Client: How does a nanobody grip a surface where charged side chains, well satisfied by water, sit among small nonpolar residues and exposed backbone? That is the problem at this site, made of helices and loops, on a methyltransferase type 11 domain-containing protein from Alphaproteobacteria.

The target is: MTRIWVGSDGATIYSETTVLADRTGGWLVRAGMNRGNARLNGYALDQVHLVPVDRAVEVGFGGAVLLPQLIREAAFVCGVDRSQDVVNAASHRFADAVRVGRAEFRTGLVEDLPLPDSTFDKALSVHTVYFWQSLRAGSAELHRVLKPGGRVVLGFLPKAHMDRMNMPADIFTPREPDEVIAALREAGFSDPEVRRPSTETAWLVVTGTRR

The starting nanobody is: EVQLVESGGGVVQPGGSLRLSCAASGFTLSSYRMYWYRQAAGIERELIASIGEFRSTTYVDSVKGRFTISRDNSENTMYLQMNSLRAEDTGLYYCARATDKIPWATPYGMIEYLYWGQGTLVTVSS

The two are predicted to dock like this:
């Protein structure tokens, strides 16, 4: 029997299947969380500072909520997800963009991205840091794939907020903003910082620039 | 119909100031990332500043600290305040809006998918 619970915002619905699917399929958990967190998605994308010539990568794109806008506004978009099923769904949904060379989707982990060095201008990941096996390794890979001057944006609920949600500890690793910043700085990002629209907002983004 | 109309250009001395306006019609300006580009003679259009839906702003290094992008949602107008103007700031200034079309219907030219104004000329000369 699938256990169901409601997040602290009163609108987001979680299940054992959704949580387990995120460990293997990302898409289902991102879809559920993104339904209740549309403002985080919009804010994270705003913080990417997208310009029309950008080559962008989204890591852990899940239910592909951000992909339509990324594909519309960037010159090239790569989506990376750990779930082959998620990658297959995106490749089918955005087949026209793939055919004309505007999009590409690959299976991979943030700790070992299937992407070449210094290829992207912008990197974005939302609600994924809880599932990274290593902040150090994931941050190093994001730094590696970005060009000099490239920008990373990581959107998430901080540990203080997530701890009140009683999330399964064997699946989620809540993260402090300071440890994410430290990992980005160690990987070589300049001036990593926390951004949020107000002090009352539970979620935040951490940003960094490769120099 | 999406329309962008720039105004406020003119001739100024080095060190002077101008305020450019971009009046938008046919859409809600605050729902899109908006851009200021400039084009000097013989050069490609250069992105110089942008402002996003959540008012996140960007500036290229050459204008940082001198130019300020802003918007007034009630007037559906974006502004570029330009201070401490230099000769190299001379050029045609355009405002632009991010596209809402899916670009794979035509094969190239992401910048061509932006909605553009006609431009306003800024000349900085002694």
């Amino acid at each position: 029997m699938t256990r169901i619970w409601v997040g602290s915002d009163g609108a987001t619905i979680y299940s054992e299947t959704t949580v387990l699917a995120d460990r293997t399929g990302g898409w289902l958990v991102r879809a559920g969380m993104n339904r209740g967190n549309a403002r985080l998605n919009g804010y994270a994308l705003d913080q990417v500072h997208l310009v029309p010539v950008d080559r962008a990568v989204e890591v852990g794109f899940g239910g592909a909520v951000l992909l339509p806008q990324l594909i519309r506004e960037a010159a090239f978009v790569c989506g990376v997800d750990r779930s082959q099923d998620v990658v297959n769904a995106a490749s089918h949904r955005f087949a026209d963009a793939v055919r004309v060379g505007r999009a590409e989707f690959r299976t991979g982990l943030v700790e070992d991205l299937p992407l070449p060095d210094s290829t992207f201008d912008k990197a974005l990941s939302v609600h994924t840091v809880y599932f990274w096996q290593s902040l150090r390794a994931g941050s190093a890979e994001l730094h590696r794939v970005l060009k000099p001057g490239g920008r990373v944006v990581l959107g998430f609920l901080p540990k203080a907020h997530m701890d009140r949600m009683n999330m399964p500890a064997d699946i989620f690793t809540p993260r402090e903003p300071d440890e994410v910043i430290a990992a980005l700085r160690e990987a070589g990002f300049s001036d990593p910082e926390v951004r949020r629209p107000s002090t009352e907002t539970a979620w935040l983004v951490v940003t960094g620039t490769r120099r | 119909e999406v329309q962008l109309v720039e105004s406020g250009g003119g001739v100024v001395q080095p060190g002077g100031s101008l305020r450019l306006s971009c009046a938008a019609s046919g859409f809600t300006l605050s729902s899109y990332r908006m851009y200021w580009y400039r084009q000097a003679a013989g050069i490609e259009r250069e992105l110089i500043a942008s402002i996003g839906e959540f008012r996140s702003t960007t500036y290229v290094d050459s204008v940082k600290g001198r130019f300020t992008i802003s918007r007034d949602n009630s007037e559906n107008t974006m502004y570029l305040q330009m201070n401490s103007l230099r000769a190299e700031d001379t050029g045609l200034y355009y405002c632009a809006r991010a596209t809402d079309k899916i670009p794979w219907a035509t094969p190239y030219g992401m910048i061509e998918y932006l909605y553009w104004g006609q431009g306003t000329l800024v000349t900085v000369s002694s």

Consultant: It has to replace the hydrogen bonds of the water it displaces while fitting closely over the nonpolar patches. All structures and binding effects here are computed, not measured. Residues are numbered sequentially along each chain, without an antibody numbering scheme.

Client: Tighter or looser binding after M110W in the binder?

Consultant: Far looser, by prediction. Met110, in the CDR3 loop, lies against the target's Pro52, Glu73, Ala74, Ala75 and Arg102. With tryptophan, no reliable complex emerges. The rigid double ring is probably too large for a space that suits a flexible chain.

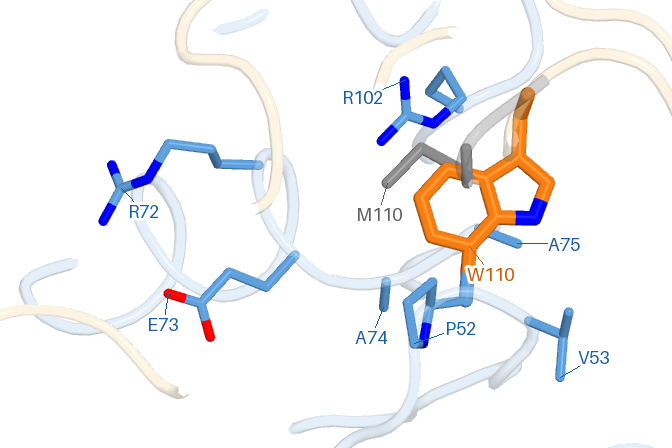
M110W near target Pro52, Glu73, Ala75 and Arg102, with the old side chain gray, the new one orange and target residues blue. Dashes in these pictures mark polar contacts in a single prediction; only those that persist from model to model count as bonds in the text.

Client: Assess whether M110F damages binding.

Consultant: It does; predicted binding suffers badly, and the nanobody cannot be placed with confidence. Phenylalanine is hydrophobic like methionine, so the likely difficulty is fitting a flat ring between the target's Pro52 and Ala75.

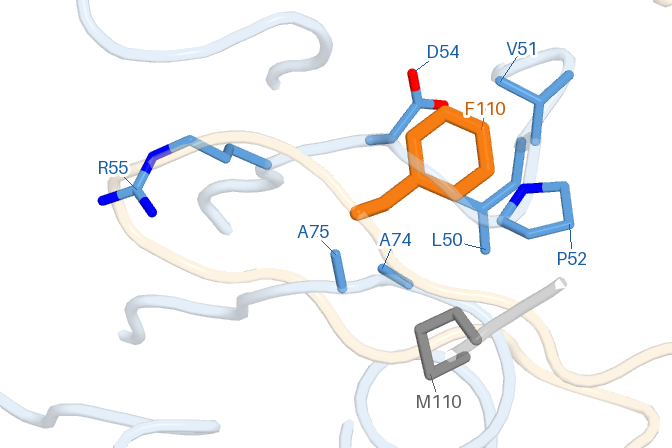
M110F overlaid on the earlier pose, near target Val51, Pro52, Ala74 and Ala75.

Client: Evaluate the effect of W104M on affinity.

Consultant: Computed affinity decreases sharply. Trp104 in CDR3 rests against the target's Asp96, and the methionine design has no dependable binding mode. The broad ring may support this version of the loop in a way a flexible chain cannot.

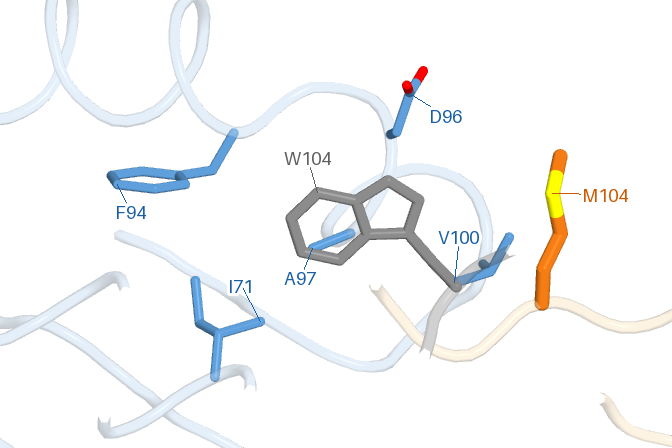
W104M near target Phe94, Asp96, Ala97 and Val100.

Client: Does F54S tend to improve or spoil binding?

Consultant: It is predicted to spoil it severely. Phe54 in CDR2 covers Gly42, Tyr43 and Asp46 on a target helix, and its backbone hydrogen-bonds to that aspartate. Serine leaves the complex uncertain. Glycine exposes a flat stretch of helix, which serine is presumably too small and polar to cover.

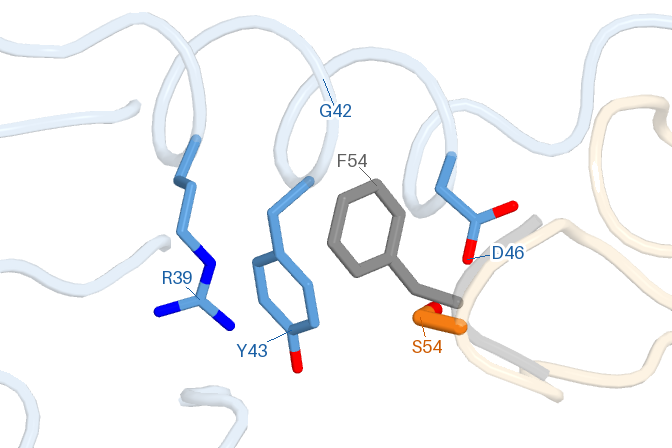
F54S overlaid on the earlier pose, near target Gly42, Tyr43 and Asp46.

Client: Will the target be bound less tightly after R33K?

Consultant: Yes, much less tightly, in the prediction. Arg33 in CDR1 forms a salt bridge with the target's Asp46 and a hydrogen bond to its backbone. Lysine keeps the charge but yields no trustworthy pose. Arginine's longer reach and forked tip may be needed to make both interactions at once.

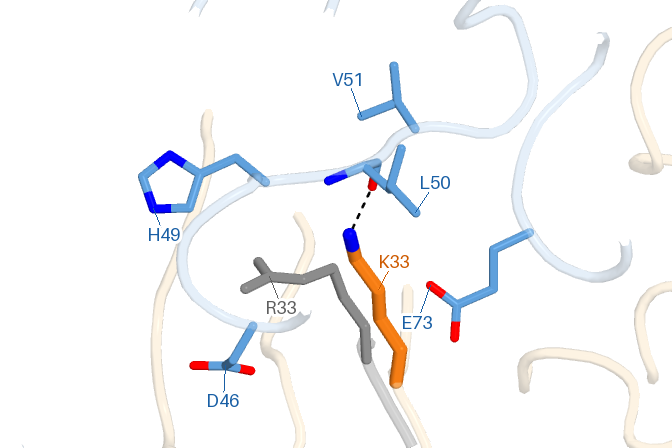
R33K near target Asp46, His49 and Glu73.

Client: Tighter or looser after F54Y?

Consultant: Much looser, as modelled. Only a hydroxyl is added to the ring lying on the target helix, yet the binder's placement becomes unreliable. That hydroxyl might crowd the helix or be buried without a partner.

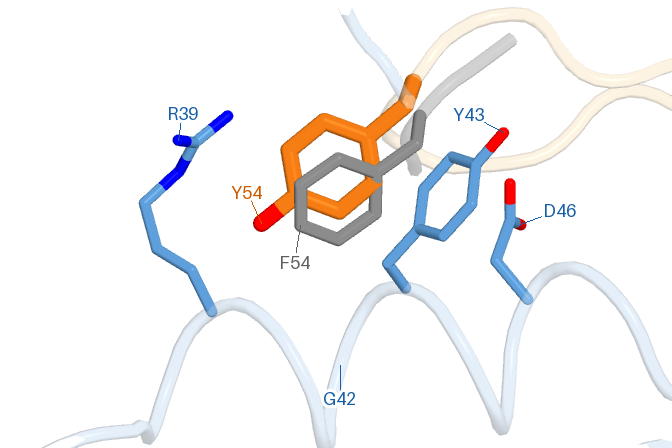
F54Y overlaid on the earlier pose, near target Arg39, Gly42, Tyr43 and Asp46.

Client: Assess whether F54A, W104P and M110V together damage binding.

Consultant: They do; predicted binding suffers greatly. The side chains meeting the target around Tyr43, Asp96 and Pro52 all shrink, and no convincing complex remains. Lost packing is a plausible cause, but the blame cannot be assigned to one substitution.

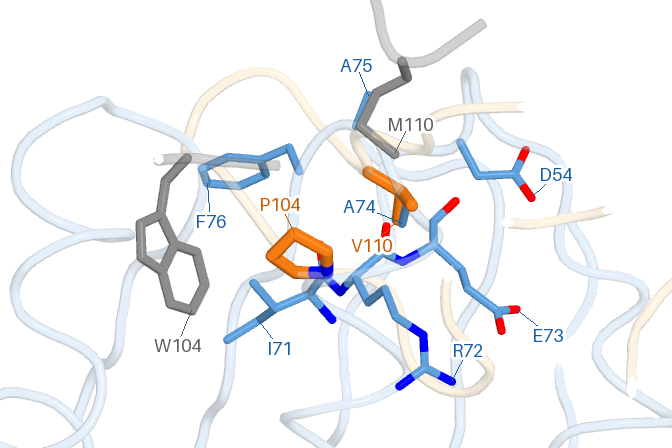
M110V and W104P overlaid on the earlier pose, near target Ile71, Arg72, Glu73, Ala74 and Ala75.

Client: Evaluate the effect of T58L on affinity.

Consultant: Expected affinity decreases steeply. Thr58 in CDR2 sits against the target's His49, whereas leucine gives no well-defined arrangement. A small polar side chain may suit this spot better, though that contact hardly explains so large a loss.

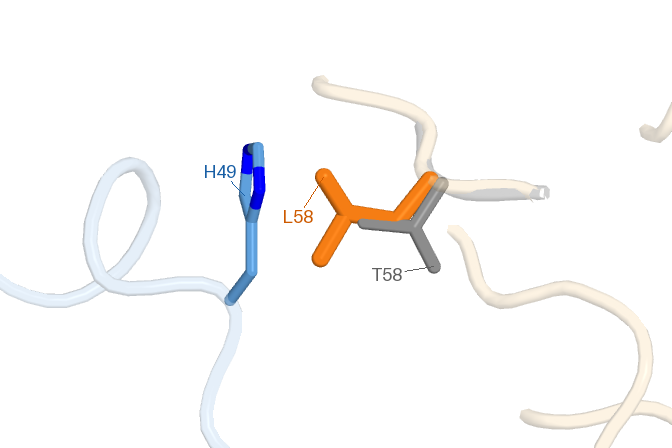
T58L overlaid on the earlier pose, beside target His49.

Client: Do Y35K, W104R and I111V together tend to improve or spoil binding?

Consultant: They are predicted to spoil it badly. Tyr35 in CDR1 hydrogen-bonds to the backbone of the target's Leu50 and covers Val51 and Pro52 next to it. In CDR3, Trp104 meets target Asp96, while Ile111 has no consistent partner. The new design's pose is unresolved. Trading aromatic rings for positive charges may cost packing, but the individual effects cannot be separated. The starting nanobody remains the best design so far.

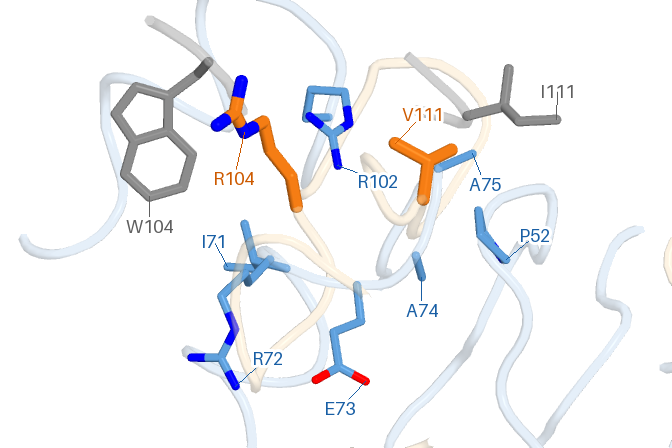
W104R and I111V overlaid on the earlier pose, near target Pro52, Arg72, Glu73 and Arg102.

Client: Will the target be bound less tightly after T99S?

Consultant: No, more tightly, by prediction. Threonine and serine at this CDR3 position both just graze the target's Arg72 and Glu73, so the contacts don't explain the gain. Removing a methyl group might let the loop settle more comfortably. T99S is carried forward.

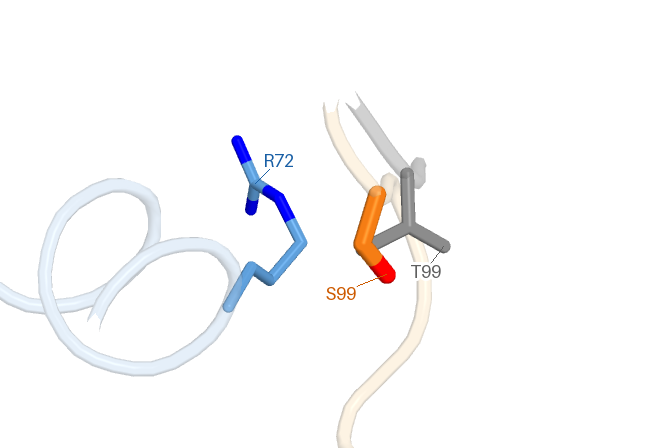
T99S beside target Arg72.

Client: Tighter or looser after adding T58Y?

Consultant: Looser, as computed. Tyrosine leans on the target's His49 just as threonine does, so the extra bulk gains no new partner. Why it does worse is unclear from the contacts. The best design so far still carries only T99S.

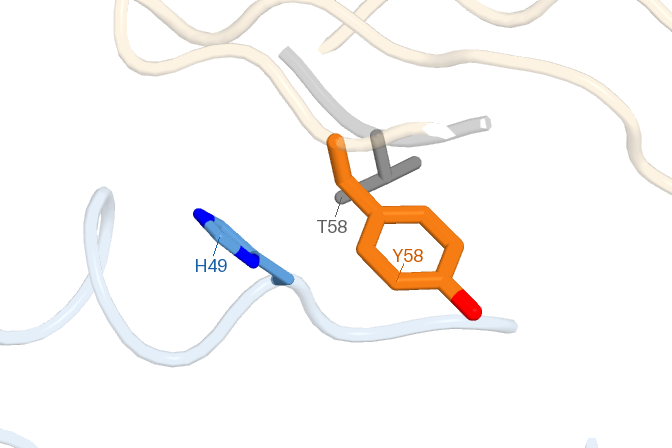
T58Y beside target His49.

Client: Assess whether adding T58Y, K101Y and W104P together damages binding.

Consultant: It doesn't; predicted binding improves. Binder residue 58 stays against target His49, and residue 101 in CDR3 only brushes target Arg72, as either lysine or tyrosine. Trp104, which in the best design so far rests on target Asp96 and Val100, gives way to a proline that skims target Arg102. Elsewhere, the binder's Ser56 gains a hydrogen bond to target Gln47, and its Ala105 settles against Arg102.

Proline restricts the backbone and may reshape CDR3 helpfully, but no substitution can take the credit alone. Context seems to matter, since T58Y is unfavorable without the other two and W104P also appears in a much poorer combination. All three are carried forward with T99S.

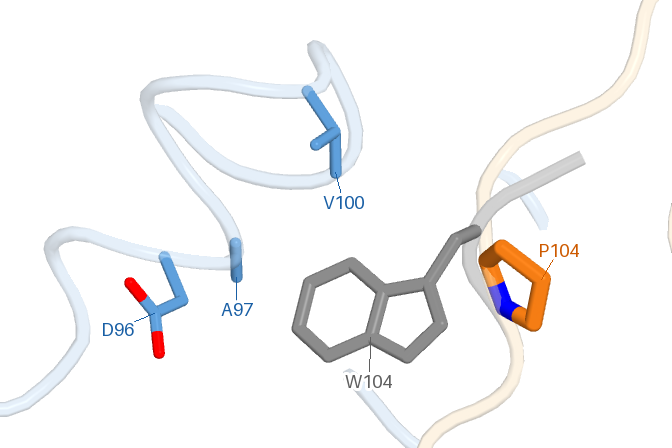
W104P near target Asp96, Ala97 and Val100.

Client: Evaluate the effect of M110L on that design's affinity.

Consultant: Modelled affinity increases. Met110 here touches the target's Pro52, Ala75 and Arg102. Leucine keeps those partners, adds Glu73 and Ala74, and makes a backbone-to-backbone hydrogen bond with Pro52. The binder's Ala105 gains a similar bond with target Val100 and contact with Gly101 beside it. Binder Ile111 reaches target Val53, although binder Ala98 leaves target Glu73.

Leucine probably fills the space without the bulk of an aromatic ring, letting the backbones approach and pair. M110L joins the best design so far.

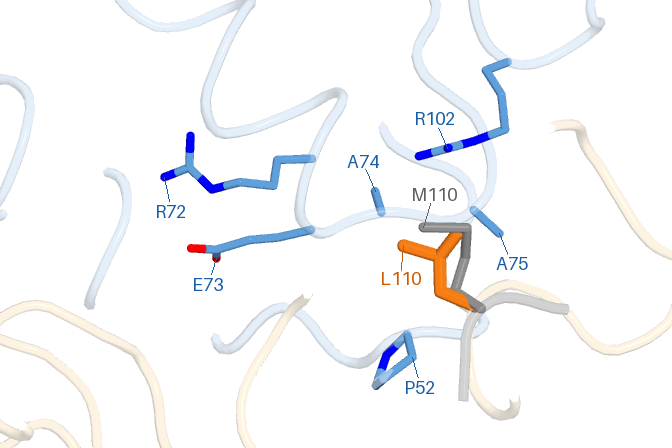
M110L near target Pro52, Glu73, Ala74, Ala75 and Arg102.

Client: Does G52Y tend to improve or spoil binding?

Consultant: It is expected to spoil it severely. Gly52 in CDR2 scarcely reaches the target's Asp46. Tyrosine presses against target Asp46 and His49 and hydrogen-bonds to the backbone of His49 and Leu50. The binder's Tyr58 also gains contact with target Val51, and the backbone of its Ser99 bonds to target Arg72.

However, the binder's Arg33 loses its salt bridge and hydrogen bond with Asp46, along with its contact with His49, and pairs with target Glu73 instead. The ring apparently displaces an interaction worth more than everything it adds. Glycine stays.

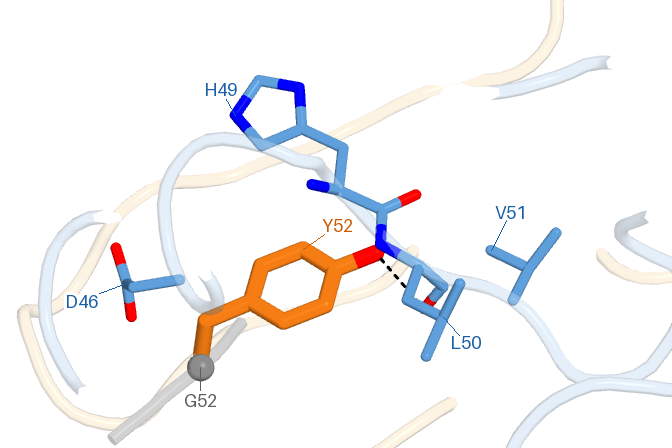
G52Y near target Asp46, His49, Leu50 and Val51.

Client: Will the target be bound less tightly after F54K?

Consultant: Yes, far less tightly, by prediction. Lysine might seem a good partner for the target's Asp46, but no credible pose results. As with serine and tyrosine, the inference is that the patch at target Gly42 and Tyr43 prefers a wholly nonpolar ring. Phenylalanine stays.

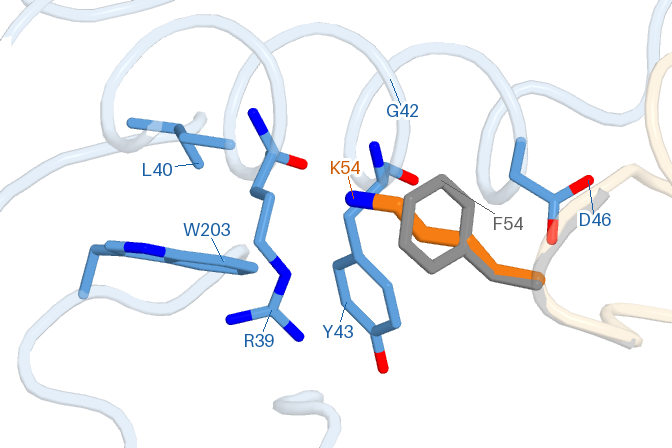
F54K overlaid on the earlier pose, near target Arg39, Gly42, Tyr43 and Asp46.

Client: Tighter or looser after E53R, A105P and L110P together?

Consultant: Looser, as modelled. Residue 53 in CDR2 bonds to target Asp46 through its backbone with either charge. Pro105 touches target Val100 and Arg102 but lacks alanine's backbone bond to Val100 and its contact with Gly101. Pro110 keeps target Pro52, Ala74 and Ala75 as neighbors, but loses Glu73, Arg102 and the backbone bond to Pro52. The binder's Arg33 and Ile111 also part from target His49 and Val53 respectively, while its Ala98 regains target Glu73.

Proline has no backbone NH to donate, which could explain the missing bonds, though none of these substitutions is isolated. They are not kept.

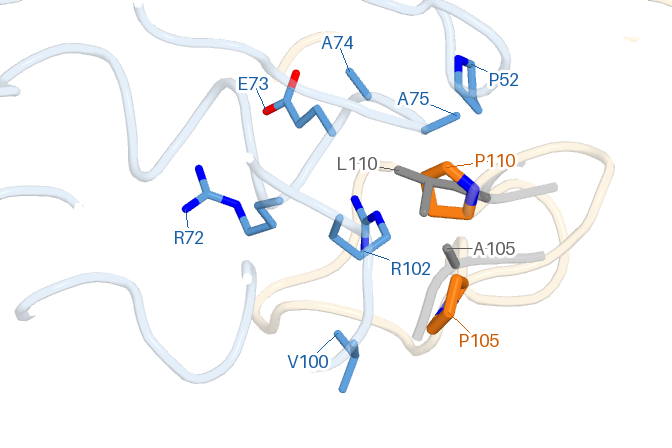
L110P and A105P near target Pro52, Ala74, Ala75, Val100 and Arg102.

Client: Which design ranks highest overall?

Consultant: The one with T58Y, T99S, K101Y, W104P and M110L. It is predicted to bind far better than the start, with a confidently modelled interface.

Its sequence is: EVQLVESGGGVVQPGGSLRLSCAASGFTLSSYRMYWYRQAAGIERELIASIGEFRSTYYVDSVKGRFTISRDNSENTMYLQMNSLRAEDTGLYYCARASDYIPPATPYGLIEYLYWGQGTLVTVSS

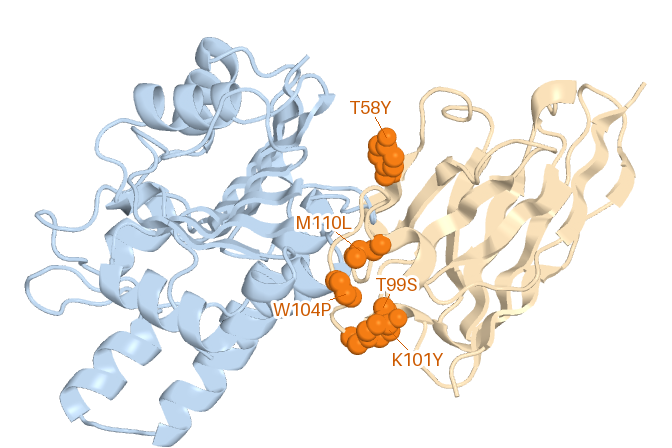
The whole final complex, with the target pale blue, the binder pale orange and side chains that differ from the start as orange spheres.

Client: What does this target want from a binder?

Consultant: The predictions favor surrounding the target's Asp46 with binder Arg33 and the backbone of CDR2 residues 53 to 56, with Gly52 leaving room and Phe54 laying a plain ring on the helix. They place binder Tyr35 along the target loop from Leu50 to Pro52, with nonpolar support from the binder's Leu47, Ile111 and Leu114.

In CDR3, they favor leucine at 110 and retaining alanine at 105, whose backbones pair with target Pro52 and Val100, and a small serine at 99. Binder Tyr58, Tyr101 and Pro104 are supported only as a set.

They disfavor aromatic rings at binder position 110, lysine at 33, polar or charged replacements at 54, bulk at 52, and leucine or tyrosine introduced alone at 58. Proline is probably best avoided where the backbone makes hydrogen bonds to the target.